Student: The target is S-adenosylmethionine decarboxylase proenzyme from Cyanophyceae.

Target sequence: MQSYPVGDTPLVPVGRHCILELYDCPTHLLNNPVFIKQALEEAAKVAKSTLLSEVTHHFEPYGVTGLALLAESHISIHTWPEYGYIAVDIFTCGEYAEPEKACKYLVQAFQASSHTLLTLPRGKLSPEIQKRLEESLVLQVAEC

Starting minibinder sequence: GPREKMEEYIAELDGFAEPKKSDLEKLVEIHGEFHAAQPRLRAEGTPQSLSDGFRLFFQFMDKFSAIMGKLAEIFRS

This is the structural model for those sequences.
Amino acid sequence: MQSYPVGDTPLVPVGRHCILELYDCPTHLLNNPVFIKQALEEAAKVAKSTLLSEVTHHFEPYGVTGLALLAESHISIHTWPEYGYIAVDIFTCGEYAEPEKACKYLVQAFQASSHTLLTLPRGKLSPEIQKRLEESLVLQVAEC
Amino acid sequence: GPREKMEEYIAELDGFAEPKKSDLEKLVEIHGEFHAAQPRLRAEGTPQSLSDGFRLFFQFMDKFSAIMGKLAEIFRS
Repeated sequence: MQSYPVGDTPLVPVGRHCILELYDCPTHLLNNPVFIKQALEEAAKVAKSTLLSEVTHHFEPYGVTGLALLAESHISIHTWPEYGYIAVDIFTCGEYAEPEKACKYLVQAFQASSHTLLTLPRGKLSPEIQKRLEESLVLQVAEC
Repeated sequence: GPREKMEEYIAELDGFAEPKKSDLEKLVEIHGEFHAAQPRLRAEGTPQSLSDGFRLFFQFMDKFSAIMGKLAEIFRS
């Protein structure tokens, strides 16, 4: 991986943004706001992040949106129980955060049959690198 | 359509440049509604609609993450 730009100091991303999609999850886990709240709390611990506040919102007729506000970012979970589908995004700043581990925890906690995980560096990305990243995501979705 | 809905929610975030603790519940609601529109755009099934979906997602998340950073400072104090 070419992570070192011109100069003597390696470029380290400011943060990491994990985009996680879970498929074919047991439906009654997904329409349970208490379970979603508990999953957010544990995911924050696994990510080695400090939980400041959290909110859950139940959508009609089904679905829960939950967000954990962390000291430097957030974890969000959105469920579609009617499709067994969950969309997760975890954004963390700081060298010690472990958002990929939180994603792994959520795959197991929601008993997903399959998942996709993308980890995006966040920081001073050039417009060209940003565009190429967007194109790569399009190709990954098209292969499904 | 879904593209216009996603753009509306992106613009709605501009109203939270100076967020308060009480804004968190509304911001979570906006986040959920934005992401509910995204699968509908993806379902159009063209390379352009997929590219637009990722572009709008990054625009939304850039603004949303900045707002969450400000809220985190407020909750810490």

Tutor: Every structure and effect on binding here is computed, presumably a sensible guess but never a measurement.

Student: What happens in the first step, with leucine in place of the binder's Phe54?

Tutor: Affinity is expected to stay about the same. Phe54, on helix 3, rests against the target's Leu137, Val138 and Val141, whereas the smaller leucine reaches only Leu137. The valine contacts therefore seem dispensable. The starting design remains the parent, the best so far.

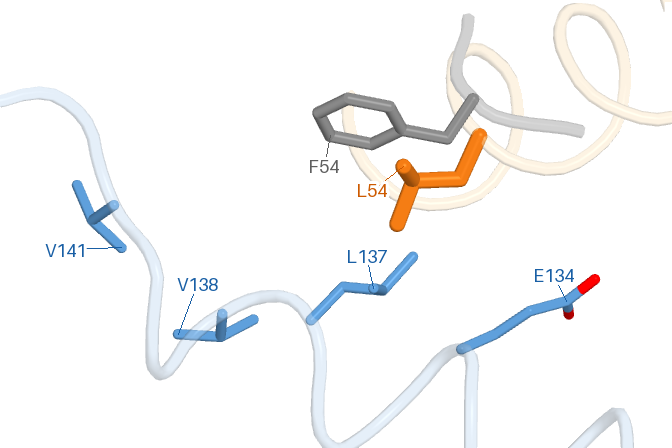
Leucine (orange) in place of the binder's Phe54 (gray), with target residues including Leu137, Val138 and Val141 in blue. Only one of the repeated predictions is pictured each time, with dashes for its possible hydrogen bonds; the text counts only contacts that most of the models share.

Student: And serine in place of Phe58, a turn along that helix?

Tutor: Again, little change in affinity is predicted, and the parent stays. The ring's packing against the target's Leu120, Glu134 and Leu137 gives way to hydrogen bonding with its Arg122. The polar gain may offset the lost packing.

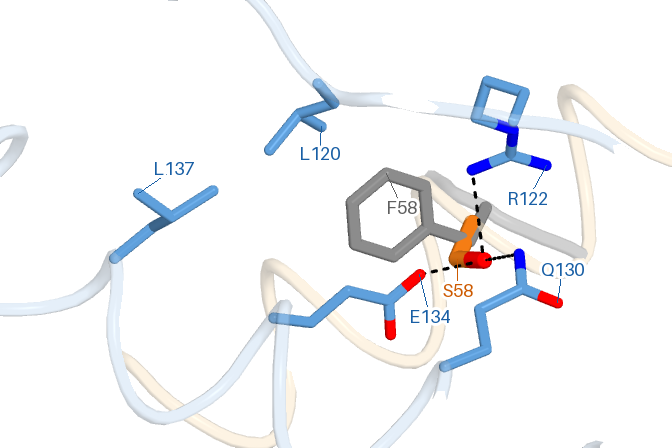
Serine in place of Phe58, with the target's Leu120, Arg122, Glu134 and Leu137.

Student: On helix 2, what about lysines in place of both Glu25 and Arg42?

Tutor: That pair is expected to reduce affinity. In the parent, Glu25 only grazes the target's Val55, while Arg42 forms a salt bridge with the target's Glu21. Lysine keeps arginine's charge but has less reach, and it reverses glutamate's charge. The variant cannot be placed reliably, so either mutation could be responsible.

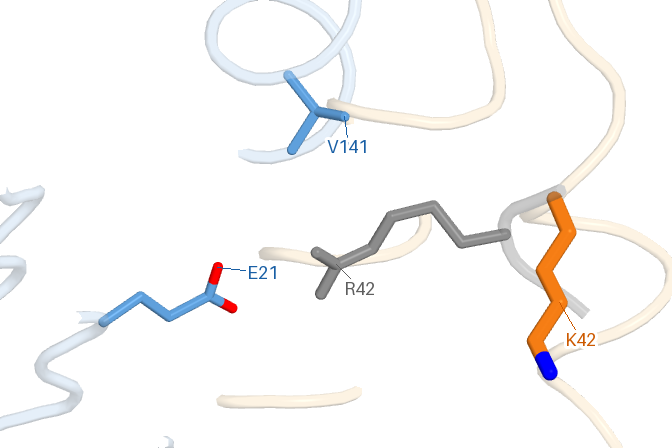
Lysine in place of Arg42, overlaid on the parent's pose, with the target's Glu21 and Val141.

Student: Suppose the binder has glycine in place of Asp62 and alanine in place of Phe64.

Tutor: Reduced affinity is expected, with no dependable bound arrangement. On the parent's helix 3, Asp62 pairs with the target's Arg122, and Phe64 lies against the target's Leu67 and His74. Losing the charge, losing the ring or loosening the helix with glycine could each contribute.

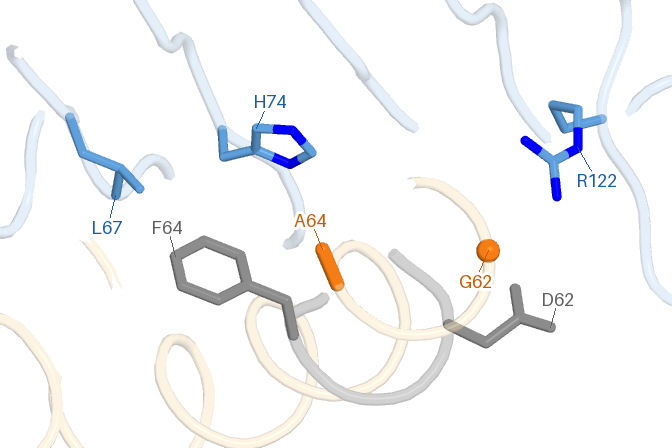
Alanine in place of Phe64 and glycine in place of Asp62, with the target's Leu67, His74 and Arg122.

Student: How about isoleucine in place of Arg42, with tyrosine in place of Phe64?

Tutor: This too is expected to reduce affinity. Isoleucine cannot form the salt bridge to the target's Glu21, and tyrosine adds a polar hydroxyl to the ring that meets the target's Leu67 and His74. Both are plausible costs, but the variant's contacts are uncertain.

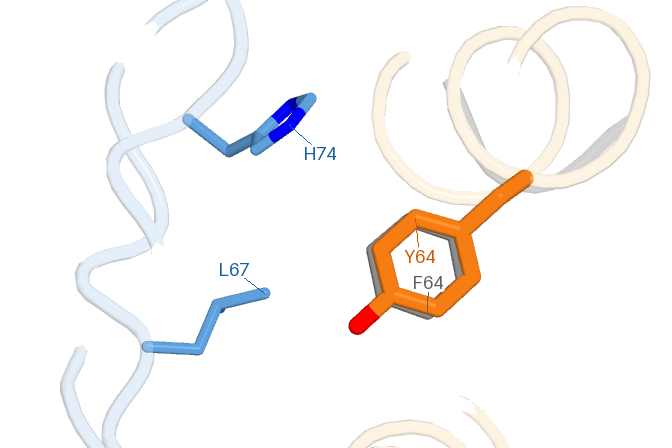
Tyrosine in place of Phe64, with the target's Leu67 and His74.

Student: What comes of tyrosine in place of Val28 and serine in place of Phe75?

Tutor: The prediction is reduced affinity. Val28, on helix 2, sits against the target's Val55 and Leu67, and Phe75, near the end of helix 3, covers the target's Leu52, Ser53 and Leu69. Tyrosine may crowd one patch while serine uncovers the other, though there is no trustworthy pose to check this against.

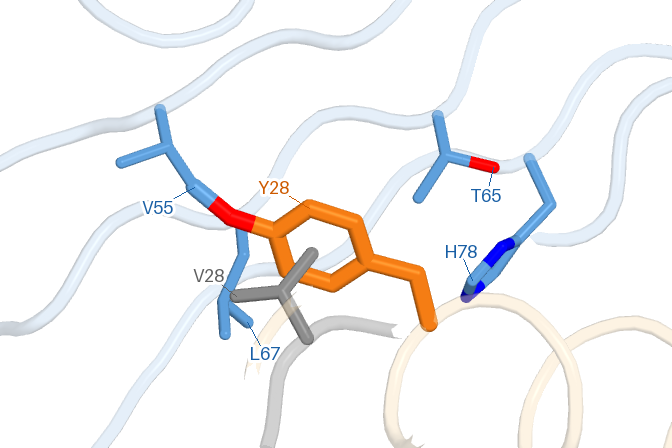
Tyrosine in place of Val28, with the target's Val55, Thr65, Leu67 and His78.

Student: And phenylalanine in place of Glu33?

Tutor: It is expected to leave affinity essentially unchanged. Glu33, on helix 2, just brushes the target's Phe59, and the new ring packs against it. An extra aromatic contact here apparently adds little, and the mutation is not kept.

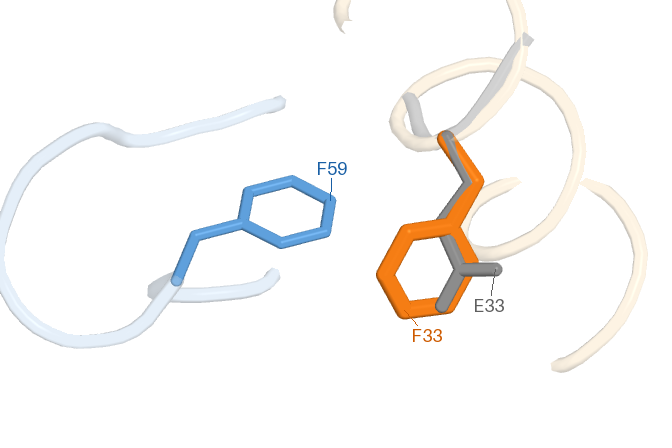
Phenylalanine in place of Glu33, with the target's Phe59.

Student: What does isoleucine in place of Ser51 do?

Tutor: Predicted affinity hardly moves. Early in helix 3, isoleucine turns serine's glancing touch on the target's Val138 into real packing. As with leucine at binder position 54, contact with that valine seems to matter little.

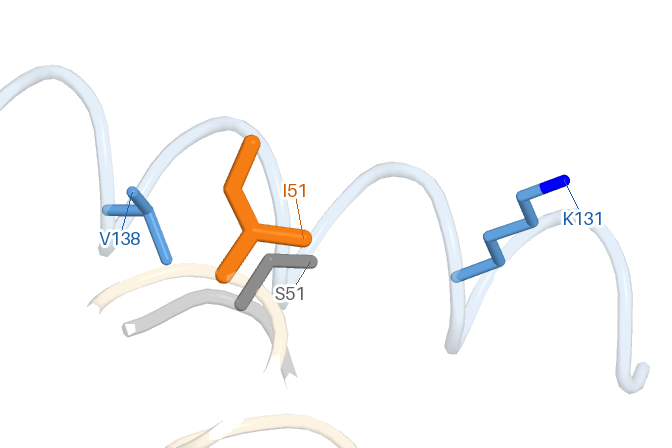
Isoleucine in place of Ser51, with the target's Lys131 and Val138.

Student: What about tryptophan in place of Ala72?

Tutor: That is expected to reduce affinity, so the starting design is still the parent. Ala72, on helix 3, tucks against Ala71 in a target loop. The variant's placement is unresolved, but a space suited to a methyl group probably cannot hold a bulky indole ring.

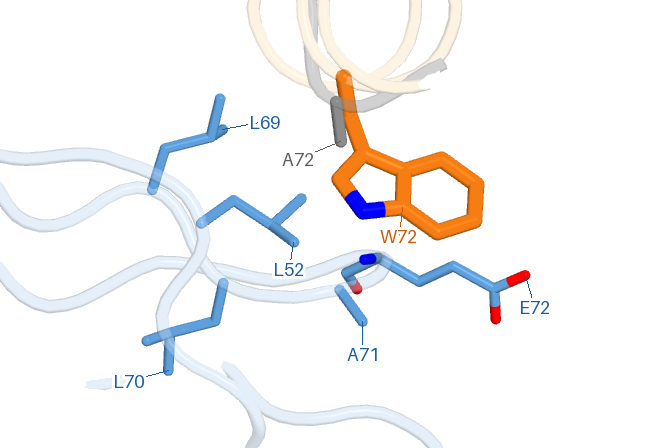
Tryptophan in place of Ala72, with the target's Leu52, Leu69 and Ala71.

Student: And phenylalanine in place of Pro39?

Tutor: This mutation is expected to enhance affinity, and the variant becomes the parent. Pro39 makes no consistent contact with the target, whereas phenylalanine nestles against its Trp80, Tyr83 and Tyr85. A ring likely suits this aromatic cluster, and removing proline may also steady helix 2.

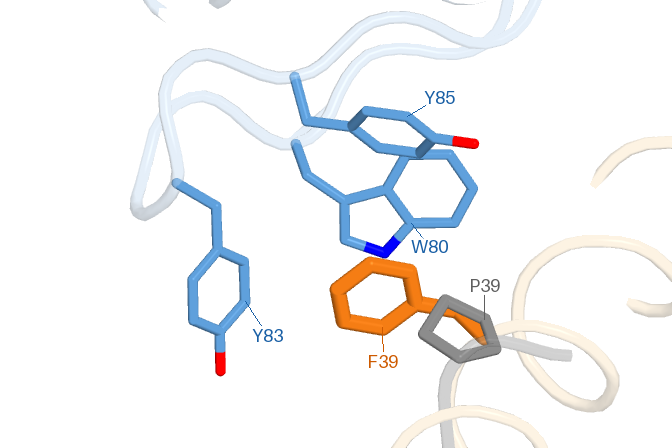
Phenylalanine in place of Pro39, with the target's Trp80, Tyr83 and Tyr85.

Student: On that parent, what about methionine in place of Arg42 and tyrosine in place of Phe64?

Tutor: Together they are expected to reduce affinity, and neither is kept. Methionine gives up arginine's salt bridge to the target's Glu21 and its contact with the target's Val141. Tyrosine retains the target's Leu67 but loses His74. The binder's His35 gains contact with the target's Trp80, apparently without compensating. The mutations' separate costs remain unknown.

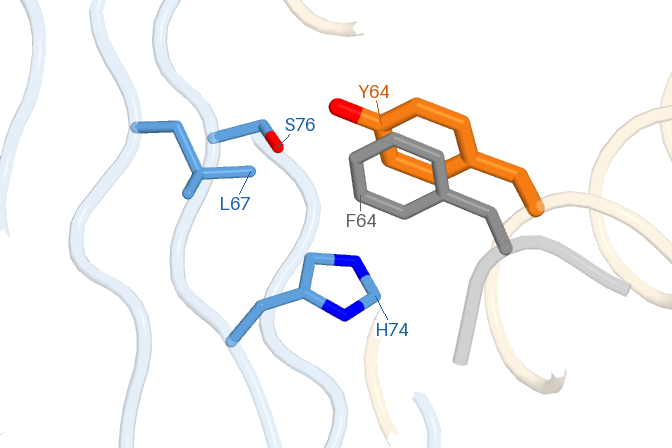
Tyrosine in place of Phe64, with the target's Leu67, His74 and Ser76.

Student: What happens with tyrosine in place of Phe57?

Tutor: It is expected to enhance affinity greatly, and it is carried forward. Phe57, on helix 3, leans on the target's His17 and Ile19. Tyrosine preserves that packing, extends it to the target's Asp89, and hydrogen bonds to both His17 and Asp89. The likely advantage is that the added hydroxyl finds polar partners on the target's strands while the ring keeps its hydrophobic seat.

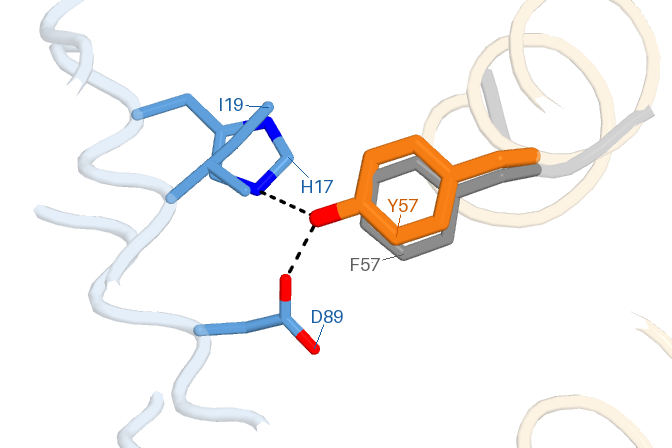
Tyrosine in place of Phe57, with the target's His17, Ile19 and Asp89.

Student: And aspartate in place of Ala36?

Tutor: No appreciable change in affinity is expected, so the parent keeps alanine. Ala36, on helix 2, scarcely reaches the target's Trp80, while aspartate hydrogen bonds to it. That bond may only repay the cost of stripping water from a charged group. The binder's Met61 also shifts from the target's His17 to Phe91.

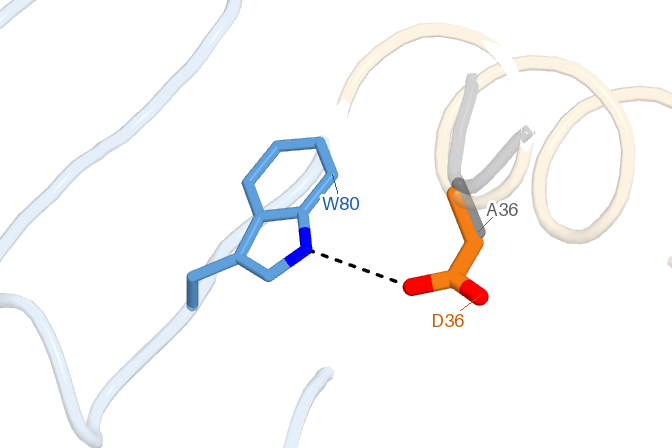
Aspartate in place of Ala36, with the target's Trp80.

Student: How does leucine in place of Phe39 fare, alongside glutamate in place of Lys63?

Tutor: The pair is expected to reduce affinity and is dropped. Leucine still meets the target's Trp80 and Tyr85 but misses Tyr83, and the binder's His31 moves its hydrogen bond from the target's Ser76 to His78. Position 63, on helix 3, has no lasting target contact either way. Poorer coverage of the aromatic cluster is a plausible cause, but the charge reversal cannot be excluded.

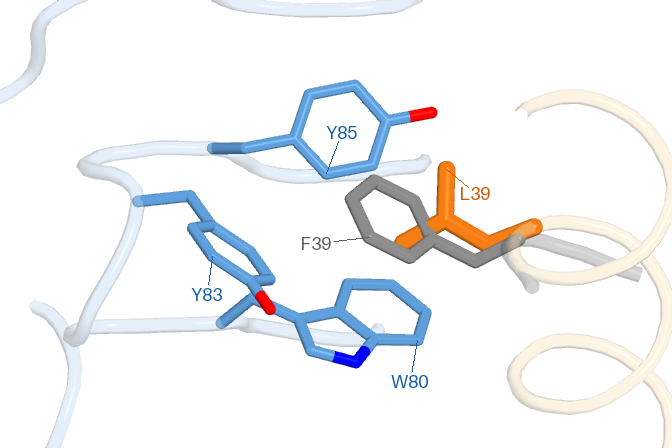
Leucine in place of Phe39, with the target's Trp80, Tyr83 and Tyr85.

Student: What if aspartate in place of Ala36 comes with tryptophan in place of Phe54?

Tutor: Enhanced affinity is expected, and both mutations enter the parent. Asp36 again hydrogen bonds to the target's Trp80. Trp54 keeps the target's Leu137 and trades Val138 and Val141 for Ile19 on a strand. The binder's Phe58 picks up the target's His17, while its Met61 again moves to the target's Phe91. Since aspartate alone makes little difference, the gain probably comes from tryptophan's broader ring, alone or in cooperation with it.

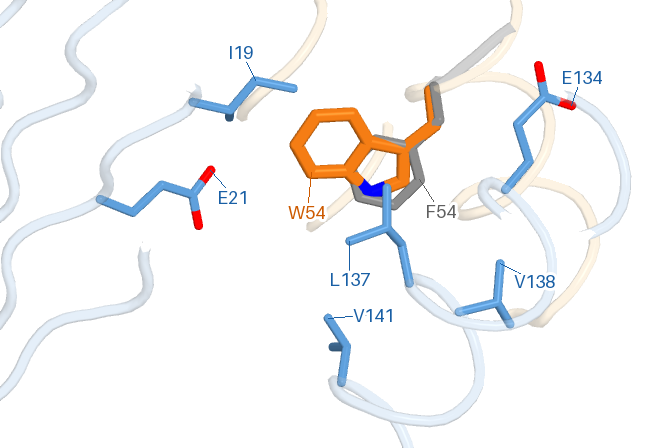
Tryptophan in place of Phe54, with the target's Ile19, Leu137, Val138 and Val141.

Student: What about valine in place of Glu29 and glutamine in place of Arg76?

Tutor: This step is expected to enhance affinity, giving a new parent. Val29, on helix 2, touches the target's His57 as glutamate does, and the binder's Val28 now joins it. At the end of helix 3, Gln76 keeps the target's Leu52 and adds Ala71. Uncharged side chains may settle more snugly at these sites, but neither mutation can be credited separately.

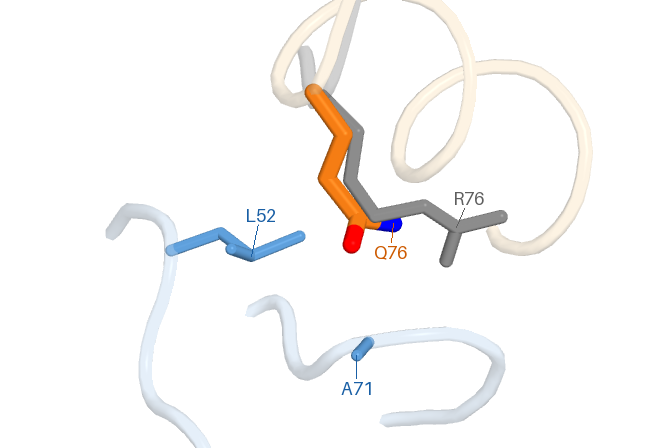
Glutamine in place of Arg76, with the target's Leu52 and Ala71.

Student: And arginine in place of Glu33?

Tutor: Affinity is expected to hold level, and glutamate stays. Both side chains lie against the target's Phe59 in this parent's setting. With opposite charges faring alike, and phenylalanine making little difference earlier, this position looks permissive.

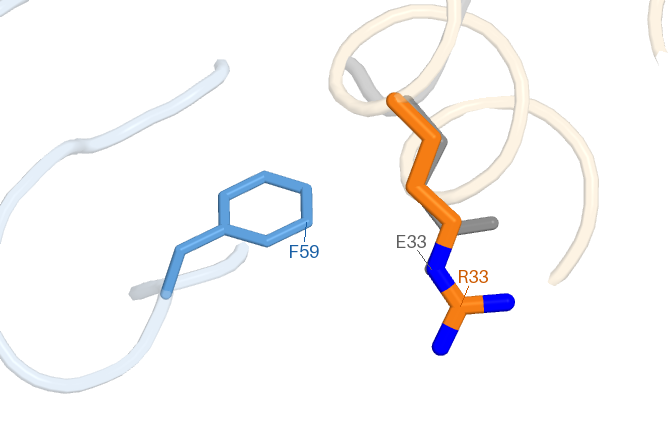
Arginine in place of Glu33, with the target's Phe59.

Student: What do tryptophans in place of Asp36 and Leu71 do?

Tutor: They are expected to reduce affinity sharply. Trp36 packs against the target's Trp80 without aspartate's hydrogen bond, and Trp71, on helix 3, meets the target's Leu69 as leucine does. Elsewhere, the target's Leu67 loses the binder's Met68 and gains its Leu24, while the binder's His31 switches from the target's Ser76 to His78. These shifts suggest that added bulk disturbs the wider fit, without showing which tryptophan is responsible.

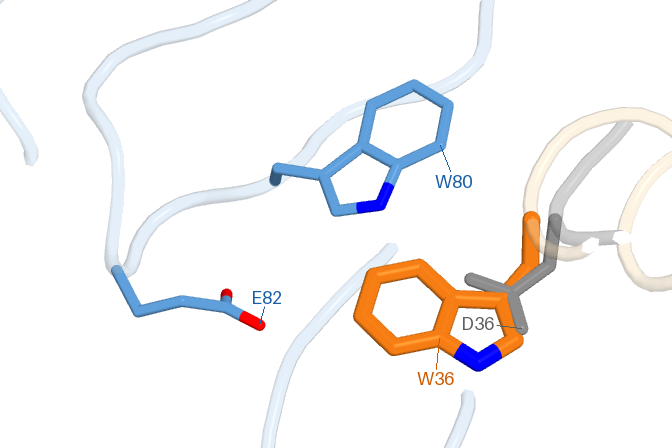
Tryptophan in place of Asp36, with the target's Trp80 and Glu82.

Student: And glycine in place of Ala72?

Tutor: Expected affinity is much the same, so alanine remains. Its packing against the target's Ala71 fades to faint contacts with the target's Leu52, Leu69, Leu70 and Ala71. The binder's His31 again turns to the target's His78, and its Phe58 gains the target's Glu134. Given the earlier tryptophan result, staying small here seems more important than the methyl contact.

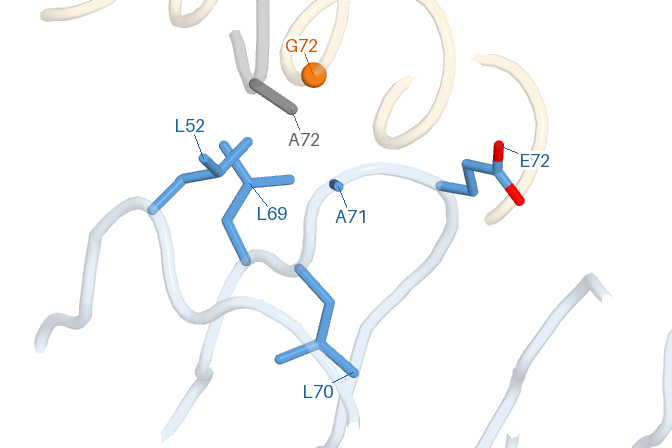
Glycine in place of Ala72, with the target's Leu52, Leu69, Leu70 and Ala71.

Student: Which design is best overall?

Tutor: The current parent, which differs from the start by carrying Val29, Asp36, Phe39, Trp54, Tyr57 and Gln76. Together these are expected to enhance affinity greatly, and the interface is predicted with confidence.

Final sequence: GPREKMEEYIAELDGFAEPKKSDLEKLVVIHGEFHDAQFRLRAEGTPQSLSDGWRLYFQFMDKFSAIMGKLAEIFQS

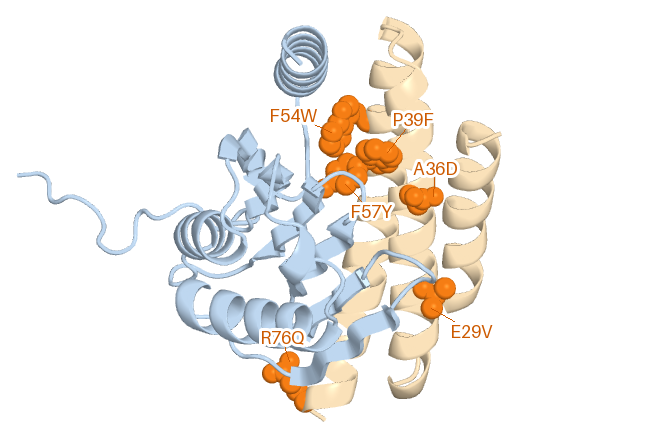
The whole final complex, with the target in pale blue, the binder in pale orange and side chains that differ from the start as orange spheres.

Student: So what does this target want from a binder?

Tutor: The predictions favor two helices laid across the target's strands, with aromatic side chains matched to their surroundings. The clearest preferences are tyrosine at binder position 57, hydrogen bonding to the target's His17 and Asp89, and phenylalanine at 39, against the target's Trp80, Tyr83 and Tyr85. Tryptophan at 54, reaching the target's Ile19, is favored alongside Asp36, and Val29 and Gln76 are favored as a pair.

The best design also keeps hydrophobic Val28, Phe64, Met68, Leu71 and Phe75 over the target's patch around Leu52, Val55, Leu67 and Leu69, and Arg42 paired with the target's Glu21. Binder position 72 appears to need a small residue, while 33 and 51 tolerate the substitutions tried.

The predictions disfavor bulk at binder position 72 and tryptophans at 36 and 71 together. Variants that replace the binder's Arg42 or Phe64, or shrink its Phe39 or Phe75, also fare worse, although that evidence comes only from paired mutations.